Q: How can an antibody grip a surface where acidic, basic and aromatic side chains lie close together? Covering a charge costs it its water, while exposed rings benefit from shelter. The target posing this problem is cell division protein ZapA from an unclassified Prevotella.

Target sequence: MRKLFKNKEKKHLKIHIYEWDIDVYVPENEEQRYIKAAENVSQKIEAYMDIYVRQQYVPQKSYMEILLMTLLDIAVTSTEKERVLGFNKFWRRINNIIKNK

Starting antibody Fv: VH: QVQLVQSGAEVKKPGSSVKVSCKAFGGTFSNYVYSWVRQAPGQGLEWMGRINPLLDLINYAQKFQGRVTLIADKSTNTAYMELSSLRSEDTAVYYCAGMERATSSPRSDIWGQGTMVTVSS VL: DIQMTQSPSSLSASVGDRVTITCRASQGVIIQLAWYQQKPEKAPKSLIYAASRLQSGVPSRFSGSGSGTDFTLTISSLQPEDFATYYCQQYMSFPFTFGGGTKVEIK

Folding the sequences together gives this model.
Amino acid sequence: MRKLFKNKEKKHLKIHIYEWDIDVYVPENEEQRYIKAAENVSQKIEAYMDIYVRQQYVPQKSYMEILLMTLLDIAVTSTEKERVLGFNKFWRRINNIIKNK
Amino acid sequence: QVQLVQSGAEVKKPGSSVKVSCKAFGGTFSNYVYSWVRQAPGQGLEWMGRINPLLDLINYAQKFQGRVTLIADKSTNTAYMELSSLRSEDTAVYYCAGMERATSSPRSDIWGQGTMVTVSS
Amino acid sequence: DIQMTQSPSSLSASVGDRVTITCRASQGVIIQLAWYQQKPEKAPKSLIYAASRLQSGVPSRFSGSGSGTDFTLTISSLQPEDFATYYCQQYMSFPFTFGGGTKVEIK
């Protein structure tokens, strides 16, 4: 949460995830962490493509389904502690935005 | 950067097998998925299969299923393609290609120099 | 199997010409499409992946476009070293089939 509110300390980074580029602003000195995360996400997407789309039998999954499966896998494999901390971080951020005045 | 060096040309009799090696130099072997592509004289490119040495995932073109075996040896940084029950129509140049995993931009794929396999009686 | 149809099968062009090569897939491949260059007696060279993204070290005169079933490789100003055969390949579904190739010759 704190890092998301320090705009002038953030660096612009173009991140490549699978077949897309996205522009993000990341905390200084965390660029490699974000790049590694994008690499891991891309590898999961590629693996799901190999399993559920590229096989010669009838494809069962659309491209969007592969992306949603990747998101779900990340959410499910999070530890209980990580899930709770991430949820609280998100709502703290929202709360800070609302009471900004 | 990574360089792929393939084994030398081979002349084989029908019914025999060939094993082509593809050794990676100057990088991390597991950063690539290794595809095998062949080209008969005067013809286009034909995909045979690929192996991902990180995930131990192997896929073959149905045309070669049962005759082709792909191997990745992480300890020697070498990929192999073995083709059995050779026929004269298997006469071709066989290429290995390291397809950089979808983790970098721009991607930097690499190709071996090719291995001529001639099948004649 | 997804059939890849390239056109033209060959073309003649002069240095400086804009060259366009097309590739059609028998089924949708989204943007899972690559382009390769091959000179006589040489290994193929990867040019483009994901329909439009240049491989490392590939000159900017090469560009790719398209999605779904119809794809185009464009060379904006043909150079002497660009006389080669060009192949498209889909990687949406195994087997990863190639097009038949387009030979680009000097006029």
């Amino acid at each position: 949460m704190r890092k998301l509110f320090k705009n002038k300390e953030k660096k612009h980074l173009k991140i490549h995830i699978y077949e897309w580029d996205i522009d993000v602003y990341v905390p200084e000195n965390e660029e490699q962490r974000y790049i590694k995360a994008a690499e891991n996400v891309s590898q999961k997407i590629e693996a799901y493509m190999d399993i559920y789309v590229r096989q010669q039998y009838v494809p069962q999954k659309s491209y969007m389904e592969i992306l949603l499966m990747t998101l779900l896998d990340i959410a499910v494999t999070s530890t209980e502690k990580e899930r709770v901390l991430g949820f609280n971080k998100f709502w703290r951020r929202i709360n800070n935005i609302i009471k900004n005045k | 950067q990574v360089q792929l060096v393939q084994s030398g040309a081979e002349v084989k009799k029908p019914g025999s097998s060939v094993k082509v090696s593809c050794k990676a130099f100057g990088g991390t072997f597991s950063n690539y998925v290794y595809s095998w592509v062949r080209q008969a004289p005067g013809q286009g490119l034909e995909w045979m299969g690929r192996i991902n040495p990180l995930l131990d995932l192997i896929n073959y073109a149905q045309k070669f299923q049962g005759r082709v075996t792909l191997i990745a040896d992480k300890s020697t940084n070498t990929a192999y393609m073995e083709l059995s029950s050779l026929r004269s129509e298997d006469t071709a140049v066989y290429y290995c290609a390291g397809m950089e995993r979808a983790t970098s931009s721009p991607r930097s794929d690499i190709w071996g120099q090719g291995t001529m396999v001639t099948v004649s009686s | 199997d997804i059939q890849m149809t390239q056109s033209p099968s060959s073309l003649s062009a002069s240095v400086g010409d804009r060259v366009t090569i097309t590739c059609r897939a028998s089924q949708g491949v989204i943007i899972q499409l690559a382009w390769y260059q091959q000179k006589p007696e040489k290994a193929p060279k990867s040019l483009i992946y994901a329909a439009s993204r240049l491989q490392s070290g590939v000159p900017s005169r090469f560009s790719g476009s398209g999605s779904g079933t119809d794809f185009t490789l464009t060379i904006s100003s043909l150079q002497p070293e660009d006389f080669a055969t060009y192949y498209c390949q889909q990687y949406m579904s195994f087997p990863f089939t190639f097009g038949g190739g387009t030979k680009v010759e000097i006029k």

A: It depends on which side chains meet. The structures and binding outcomes here are all computed predictions, not measurements. Numbering is sequential along each chain; antibody residues are marked VH or VL, and the others belong to ZapA.

Q: VL Ala50 rests against Glu19, VH Asn59 grazes Gln55, and VL Ser93 grazes Val53 and Arg54. If I introduce VH Asn59Asp/VL Ala50Tyr/VL Ser93Thr, does binding go down?

A: Yes, predicted binding drops sharply. The variant has no reliable placement on ZapA, so contacts cannot show which replacement is responsible.

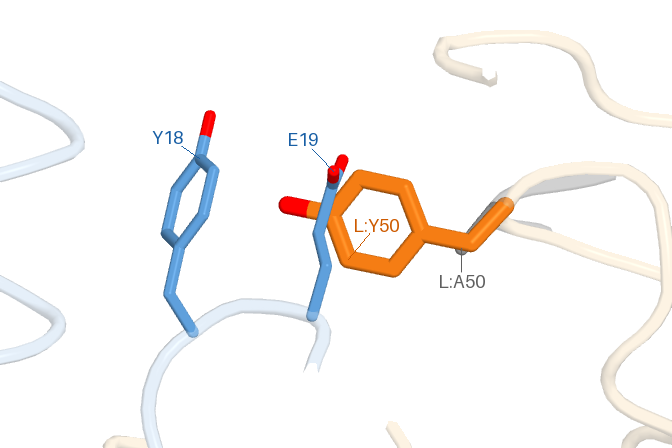
VL Ala50Tyr, overlaid on the earlier pose near Tyr18 and Glu19, with the old side chain gray, the new orange and target residues blue. These views use one predicted model apiece and draw its polar contacts as dashes; the description keeps to bonds found in a majority of the models.

Q: VH Arg50 forms a salt bridge with ZapA's Asp50 but lies near the positive Arg54. Is VH Arg50Asp likely to strengthen binding?

A: No, it probably weakens it greatly, and no dependable complex emerges. Reversing the charge presumably turns attraction to Asp50 into repulsion.

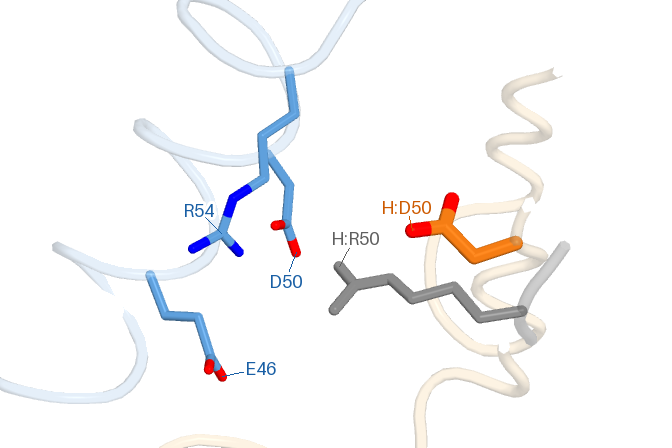
VH Arg50Asp beside ZapA's Glu46, Asp50 and Arg54.

Q: VH Val33 has no lasting contact, VH Ser104 brushes His16, and VL Ala50 meets Glu19. Does VH Val33Lys/VH Ser104Ala/VL Ala50Tyr strengthen or weaken the complex?

A: It strengthens it in the prediction and becomes the working design. VH Lys33 pairs with Glu46, VH Ala104 touches Glu39, and VL Tyr50 covers Tyr18 and Glu19, whose backbones gain hydrogen bonds from VL Arg53. Charge pairing and broader packing may both help, but their shares cannot be separated.

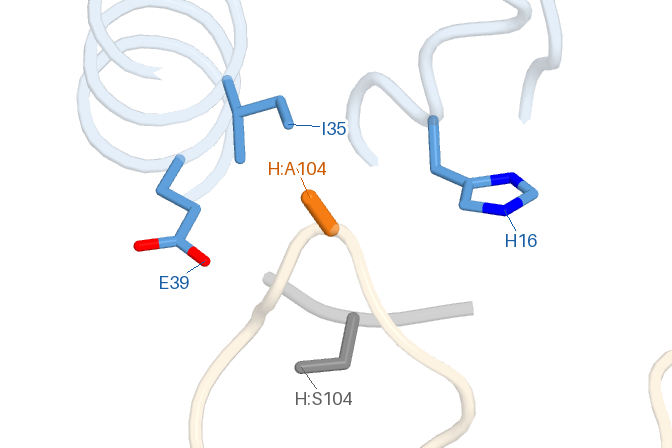
VH Ser104Ala with His16, Ile35 and Glu39.

Q: VL Tyr91, in CDR-L3, hydrogen-bonds to Arg54 through its backbone. Does VL Tyr91Gly favour or disfavour binding?

A: Neither, as modelled, so it is not kept. The bond needs no side chain and survives, which may explain the tolerance.

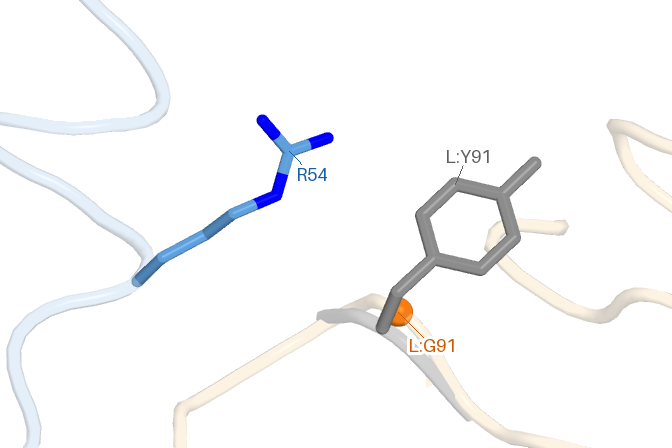
VL Tyr91Gly next to Arg54.

Q: VH Arg101 hydrogen-bonds to Gln43. VL Phe94 lies against Arg54 and Gln55, bonding backbone to backbone with Arg54, and VL Pro95 skims Gln56. Should VH Arg101Leu/VL Phe94Ile/VL Pro95Val be avoided?

A: Yes, expected binding falls steeply, leaving no trustworthy arrangement. A lost hydrogen bond, lost ring packing or a reshaped CDR-L3 could each contribute.

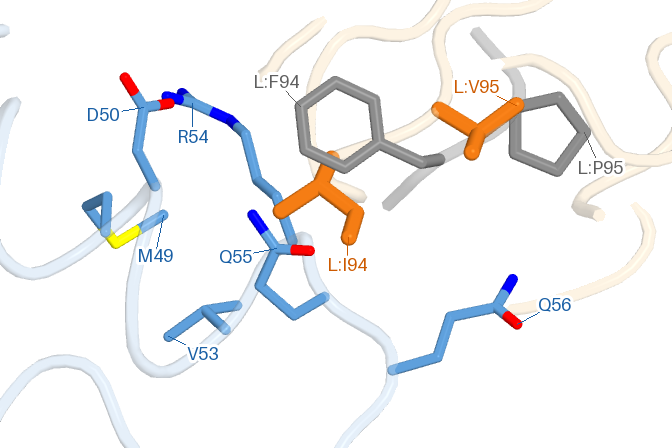
VL Phe94Ile/VL Pro95Val, overlaid on the earlier pose near Arg54, Gln55 and Gln56.

Q: VL Gln32 hydrogen-bonds to Glu19, Arg54 and Tyr63, VL Tyr50 covers Tyr18 and Glu19, and VL Pro95 skims Gln56. With VL Gln32Leu/VL Tyr50Leu/VL Pro95Thr, does binding go down?

A: Yes, it is predicted to plunge, and the antibody's position becomes uncertain. The leucines may give up hydrogen bonds and ring packing without compensation, though losing the proline could also matter.

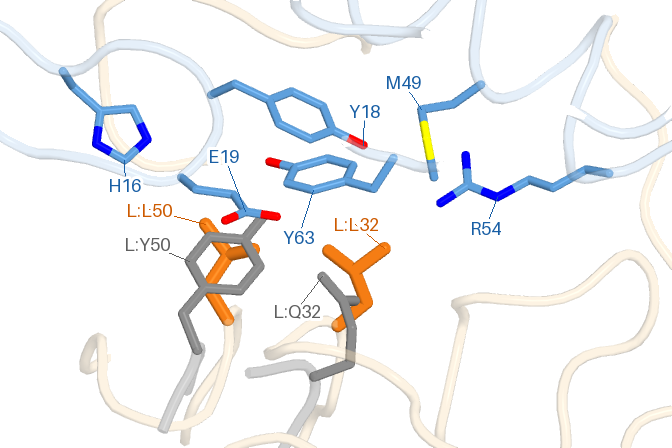
VL Gln32Leu/VL Tyr50Leu among Tyr18, Glu19, Arg54 and Tyr63.

Q: Given those bonds from VL Gln32, and VL Tyr91's backbone bond to Arg54, is VL Gln32Trp/VL Tyr91Asp likely to strengthen binding?

A: No, it is probably neutral, and the working design stands. The tryptophan leans on Met49 and Tyr63, and the backbone bond persists. New packing may offset lost hydrogen bonds, or the two replacements may cancel.

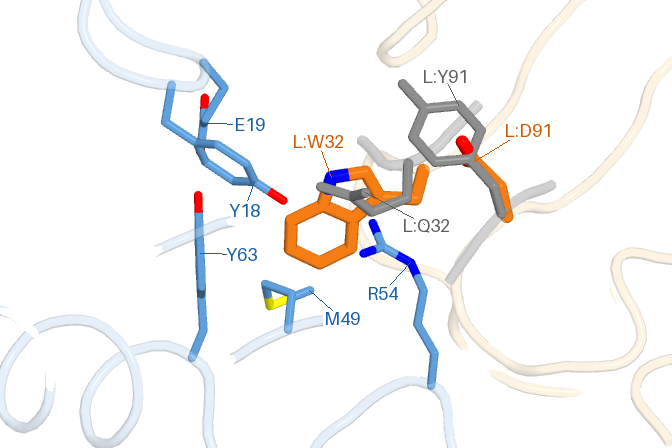
VL Gln32Trp/VL Tyr91Asp with Met49, Arg54 and Tyr63.

Q: In CDR-H3, VH Thr103 brushes His16 and Glu39, and VH Ala104 rests on Glu39; VL Pro95 skims Gln56. Does VH Thr103Leu/VH Ala104Pro/VL Pro95Leu strengthen or weaken the complex?

A: It weakens the modelled complex. VH Leu103 reaches His16, but the other two positions lose contact and the antibody sits differently, perhaps because moving prolines in and out reshapes the loops.

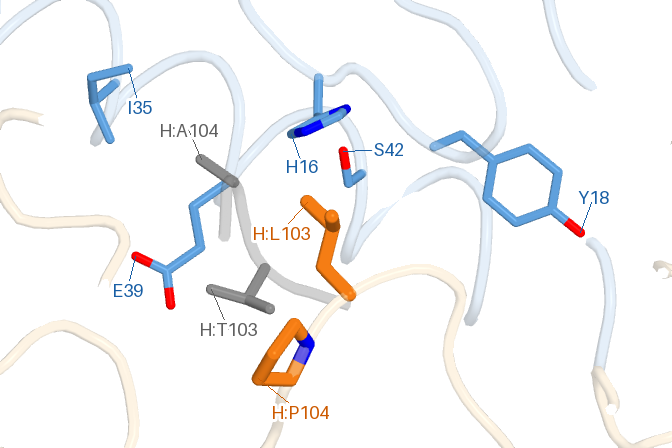
VH Thr103Leu/VH Ala104Pro near His16 and Glu39.

Q: Does VL Gln32Phe alone, giving up the hydrogen bonds to Glu19, Arg54 and Tyr63, favour or disfavour binding?

A: It favours predicted binding and joins the working design. The ring nestles against Tyr18, Met49 and Tyr63. This largely hydrophobic patch apparently suits a phenyl ring better than an amide, whose hydrogen bonds compete with water.

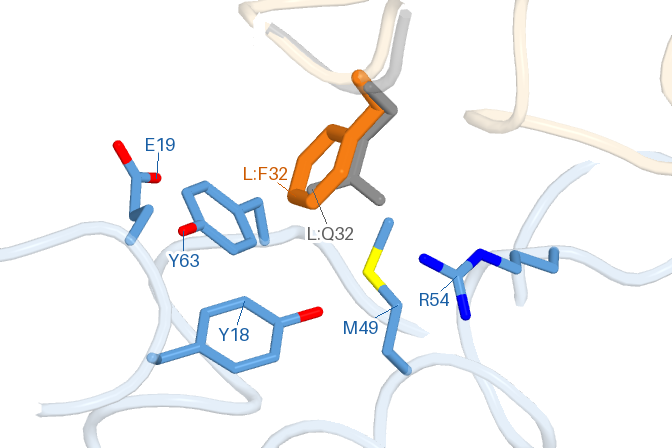
VL Gln32Phe among Tyr18, Met49 and Tyr63.

Q: VH Lys33 now pairs with both Glu46 and Asp50, and VL Ile30 lies against Tyr63. Should VH Lys33Ala/VL Ile30Asp be avoided?

A: Yes, computed binding drops heavily. Both salt bridges vanish, and the aspartate hardly reaches Tyr63. Either loss could matter, as could making the antibody more negative against a largely acidic site.

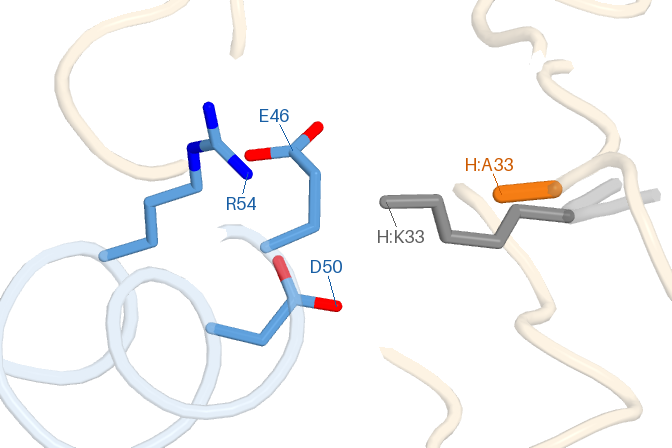
VH Lys33Ala with Glu46, Asp50 and Arg54.

Q: VL Ser93 only grazes Val53 and Arg54. If I introduce VL Ser93His, does binding go down?

A: No, it holds steady in the prediction. Histidine touches Val53 and hydrogen-bonds to its backbone, but these extra contacts bring no evident benefit, so serine stays.

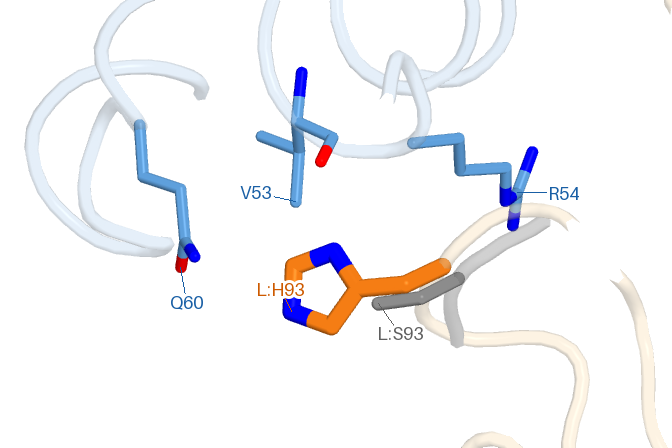
VL Ser93His near Val53, Arg54 and Gln60.

Q: VH Ala104 now just brushes His16, while VL Tyr50 covers Tyr18 and Glu19. Is VH Ala104Gly/VL Tyr50Ala likely to strengthen binding?

A: No, it probably weakens it. VL Ala50 keeps Glu19 but loses Tyr18, and the glycine makes only glancing contacts. Lost ring packing is a plausible cause, though a looser CDR-H3 may contribute.

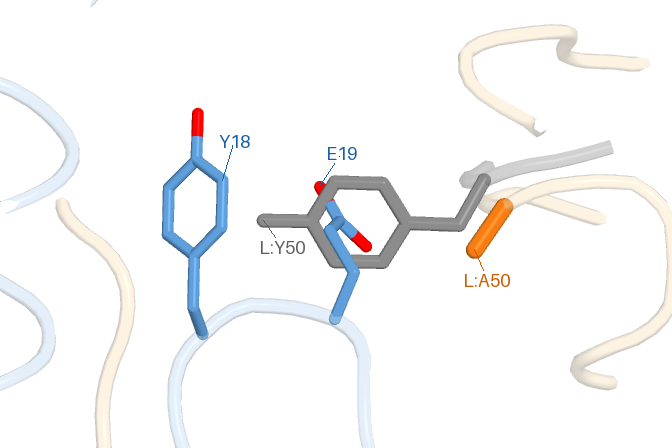
VL Tyr50Ala beside Tyr18 and Glu19.

Q: VL Arg53, in CDR-L2, forms a salt bridge with Asp21 and bonds to the Glu19 backbone. Does VL Arg53Phe strengthen or weaken the complex?

A: It greatly weakens the predicted complex. The ring lies against His16 and Glu19, but that apparently cannot replace the charge pair and hydrogen bond along this acidic stretch.

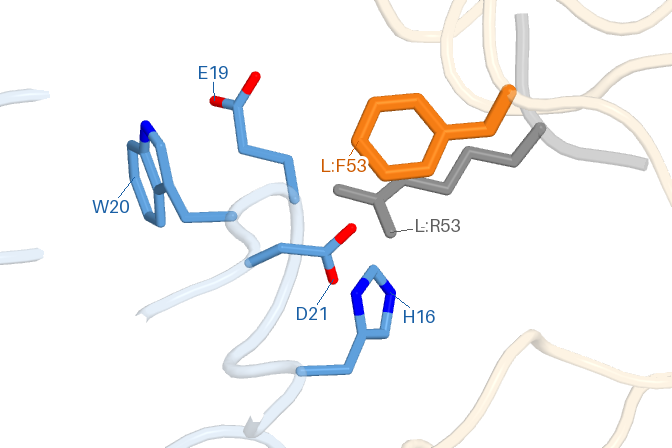
VL Arg53Phe with His16, Glu19 and Asp21.

Q: VH Arg50 pairs with Asp50, VH Asn59 now hydrogen-bonds to Gln55, and VL Tyr91's backbone holds Arg54. Does VH Arg50Lys/VH Asn59His/VL Tyr91Asp favour or disfavour binding?

A: It strongly disfavours it, as modelled. Yet lysine pairs with Glu46 and Asp50, histidine touches Asp50 and Gln55, and the backbone bond remains. Although the Gln55 hydrogen bond goes, the contacts do not explain so large a drop.

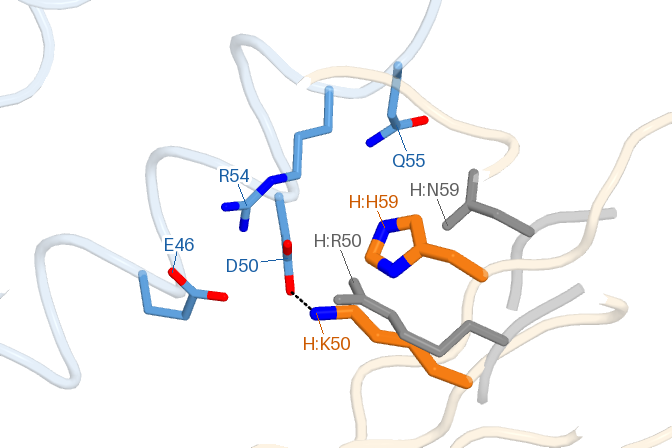
VH Arg50Lys/VH Asn59His near Glu46, Asp50 and Gln55.

Q: Should VH Arg50Trp, at that same salt bridge to Asp50, be avoided?

A: Yes, expected binding drops. Tryptophan lies against Asp50 without balancing its charge, a likely cost, and VH Asn59 loses its bond to Gln55.

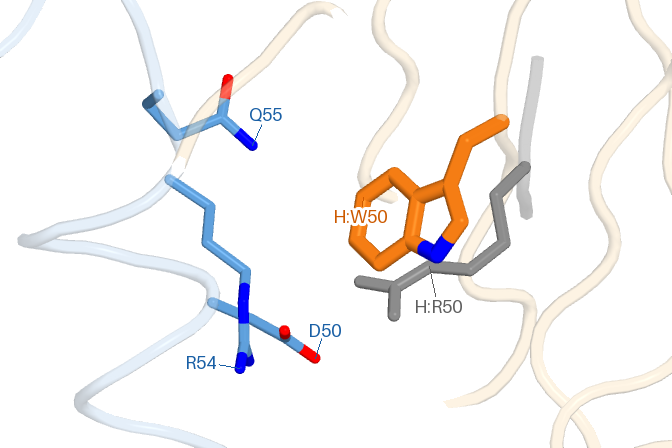
VH Arg50Trp with Asp50, Arg54 and Gln55.

Q: VH Lys33 bridges Glu46 and Asp50, VH Asp109 has no lasting contact, and VL Phe32 meets Tyr18, Met49 and Tyr63. With VH Lys33Ala/VH Asp109Leu/VL Phe32Gln, does binding go down?

A: Yes, predicted binding falls. Neither new VH side chain holds ZapA, though the glutamine regains hydrogen bonds and VH Arg107 pairs with Glu46. These gains seem insufficient to replace the lysine and the ring.

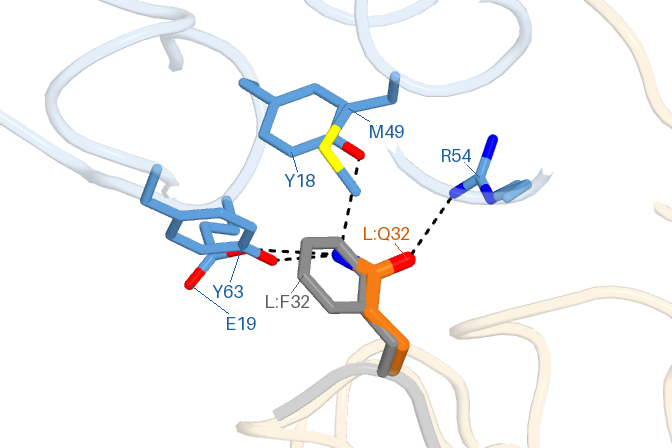
VL Phe32Gln among Tyr18, Glu19, Met49, Arg54 and Tyr63.

Q: VH Ala102 touches Tyr18, and VL Ser93 grazes Val53 and Arg54. Is VH Ala102Pro/VL Ser93Arg likely to strengthen binding?

A: Yes, likely, and both enter the working design. Proline fits against Tyr18, Ser42 and Glu46, with a backbone hydrogen bond to Gln43, while arginine reaches Gln60 and bonds to it. A stiffer, better-packed CDR-H3, arginine's reach, or both could be responsible.

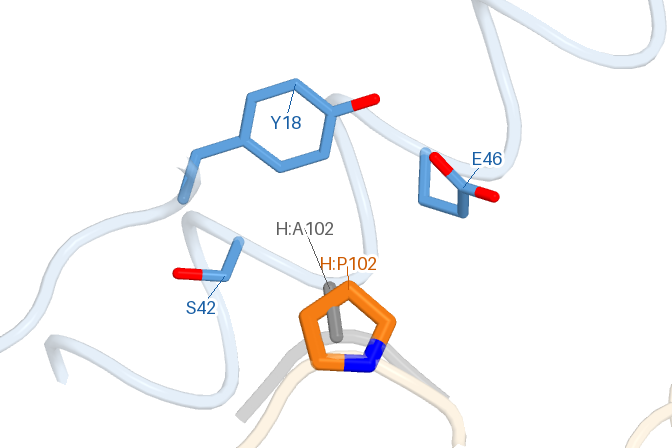
VH Ala102Pro beside Tyr18, Ser42 and Glu46.

Q: Which design comes out best overall?

A: The one carrying VH Val33Lys/VH Ala102Pro/VH Ser104Ala and VL Gln32Phe/VL Ala50Tyr/VL Ser93Arg. It is predicted to bind far better than the start, with moderate confidence in its interface.

Its sequence: VH: QVQLVQSGAEVKKPGSSVKVSCKAFGGTFSNYKYSWVRQAPGQGLEWMGRINPLLDLINYAQKFQGRVTLIADKSTNTAYMELSSLRSEDTAVYYCAGMERPTASPRSDIWGQGTMVTVSS VL: DIQMTQSPSSLSASVGDRVTITCRASQGVIIFLAWYQQKPEKAPKSLIYYASRLQSGVPSRFSGSGSGTDFTLTISSLQPEDFATYYCQQYMRFPFTFGGGTKVEIK

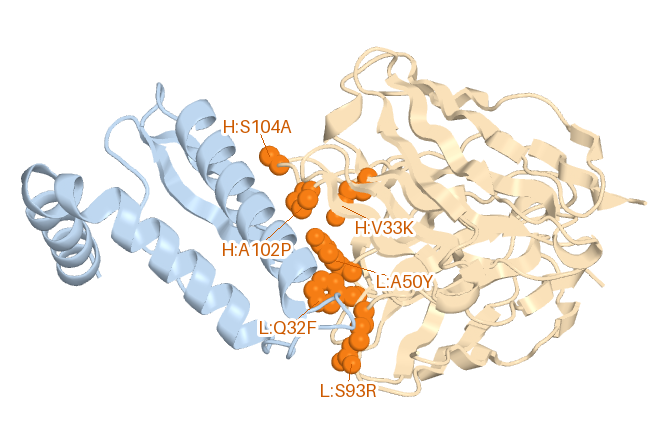
The final complex, with ZapA pale blue, the antibody pale orange and the changed side chains as orange spheres.

Q: So what does this target want from a binder?

A: The predictions favour positive side chains facing its acids: VH Arg50 at Asp50, VL Arg53 at Asp21, and VH Lys33 at Glu46 and Asp50. They also favour rings, with VL Phe32 against Tyr18, Met49 and Tyr63, and VL Tyr50 over Tyr18 and Glu19. Single replacements support the two arginines and VL Phe32. The evidence for VH Lys33 and VL Tyr50, as for VH Pro102 and VL Arg93, comes only from combinations.

CDR-L3 holds Arg54 through backbone bonds from VL Tyr91, whose ring appears dispensable, and VL Phe94. The predictions argue against trading the salt bridges for aromatic packing or placing an acid opposite Asp50. More tentatively, they favour keeping VL Pro95, since every combination replacing it fares worse.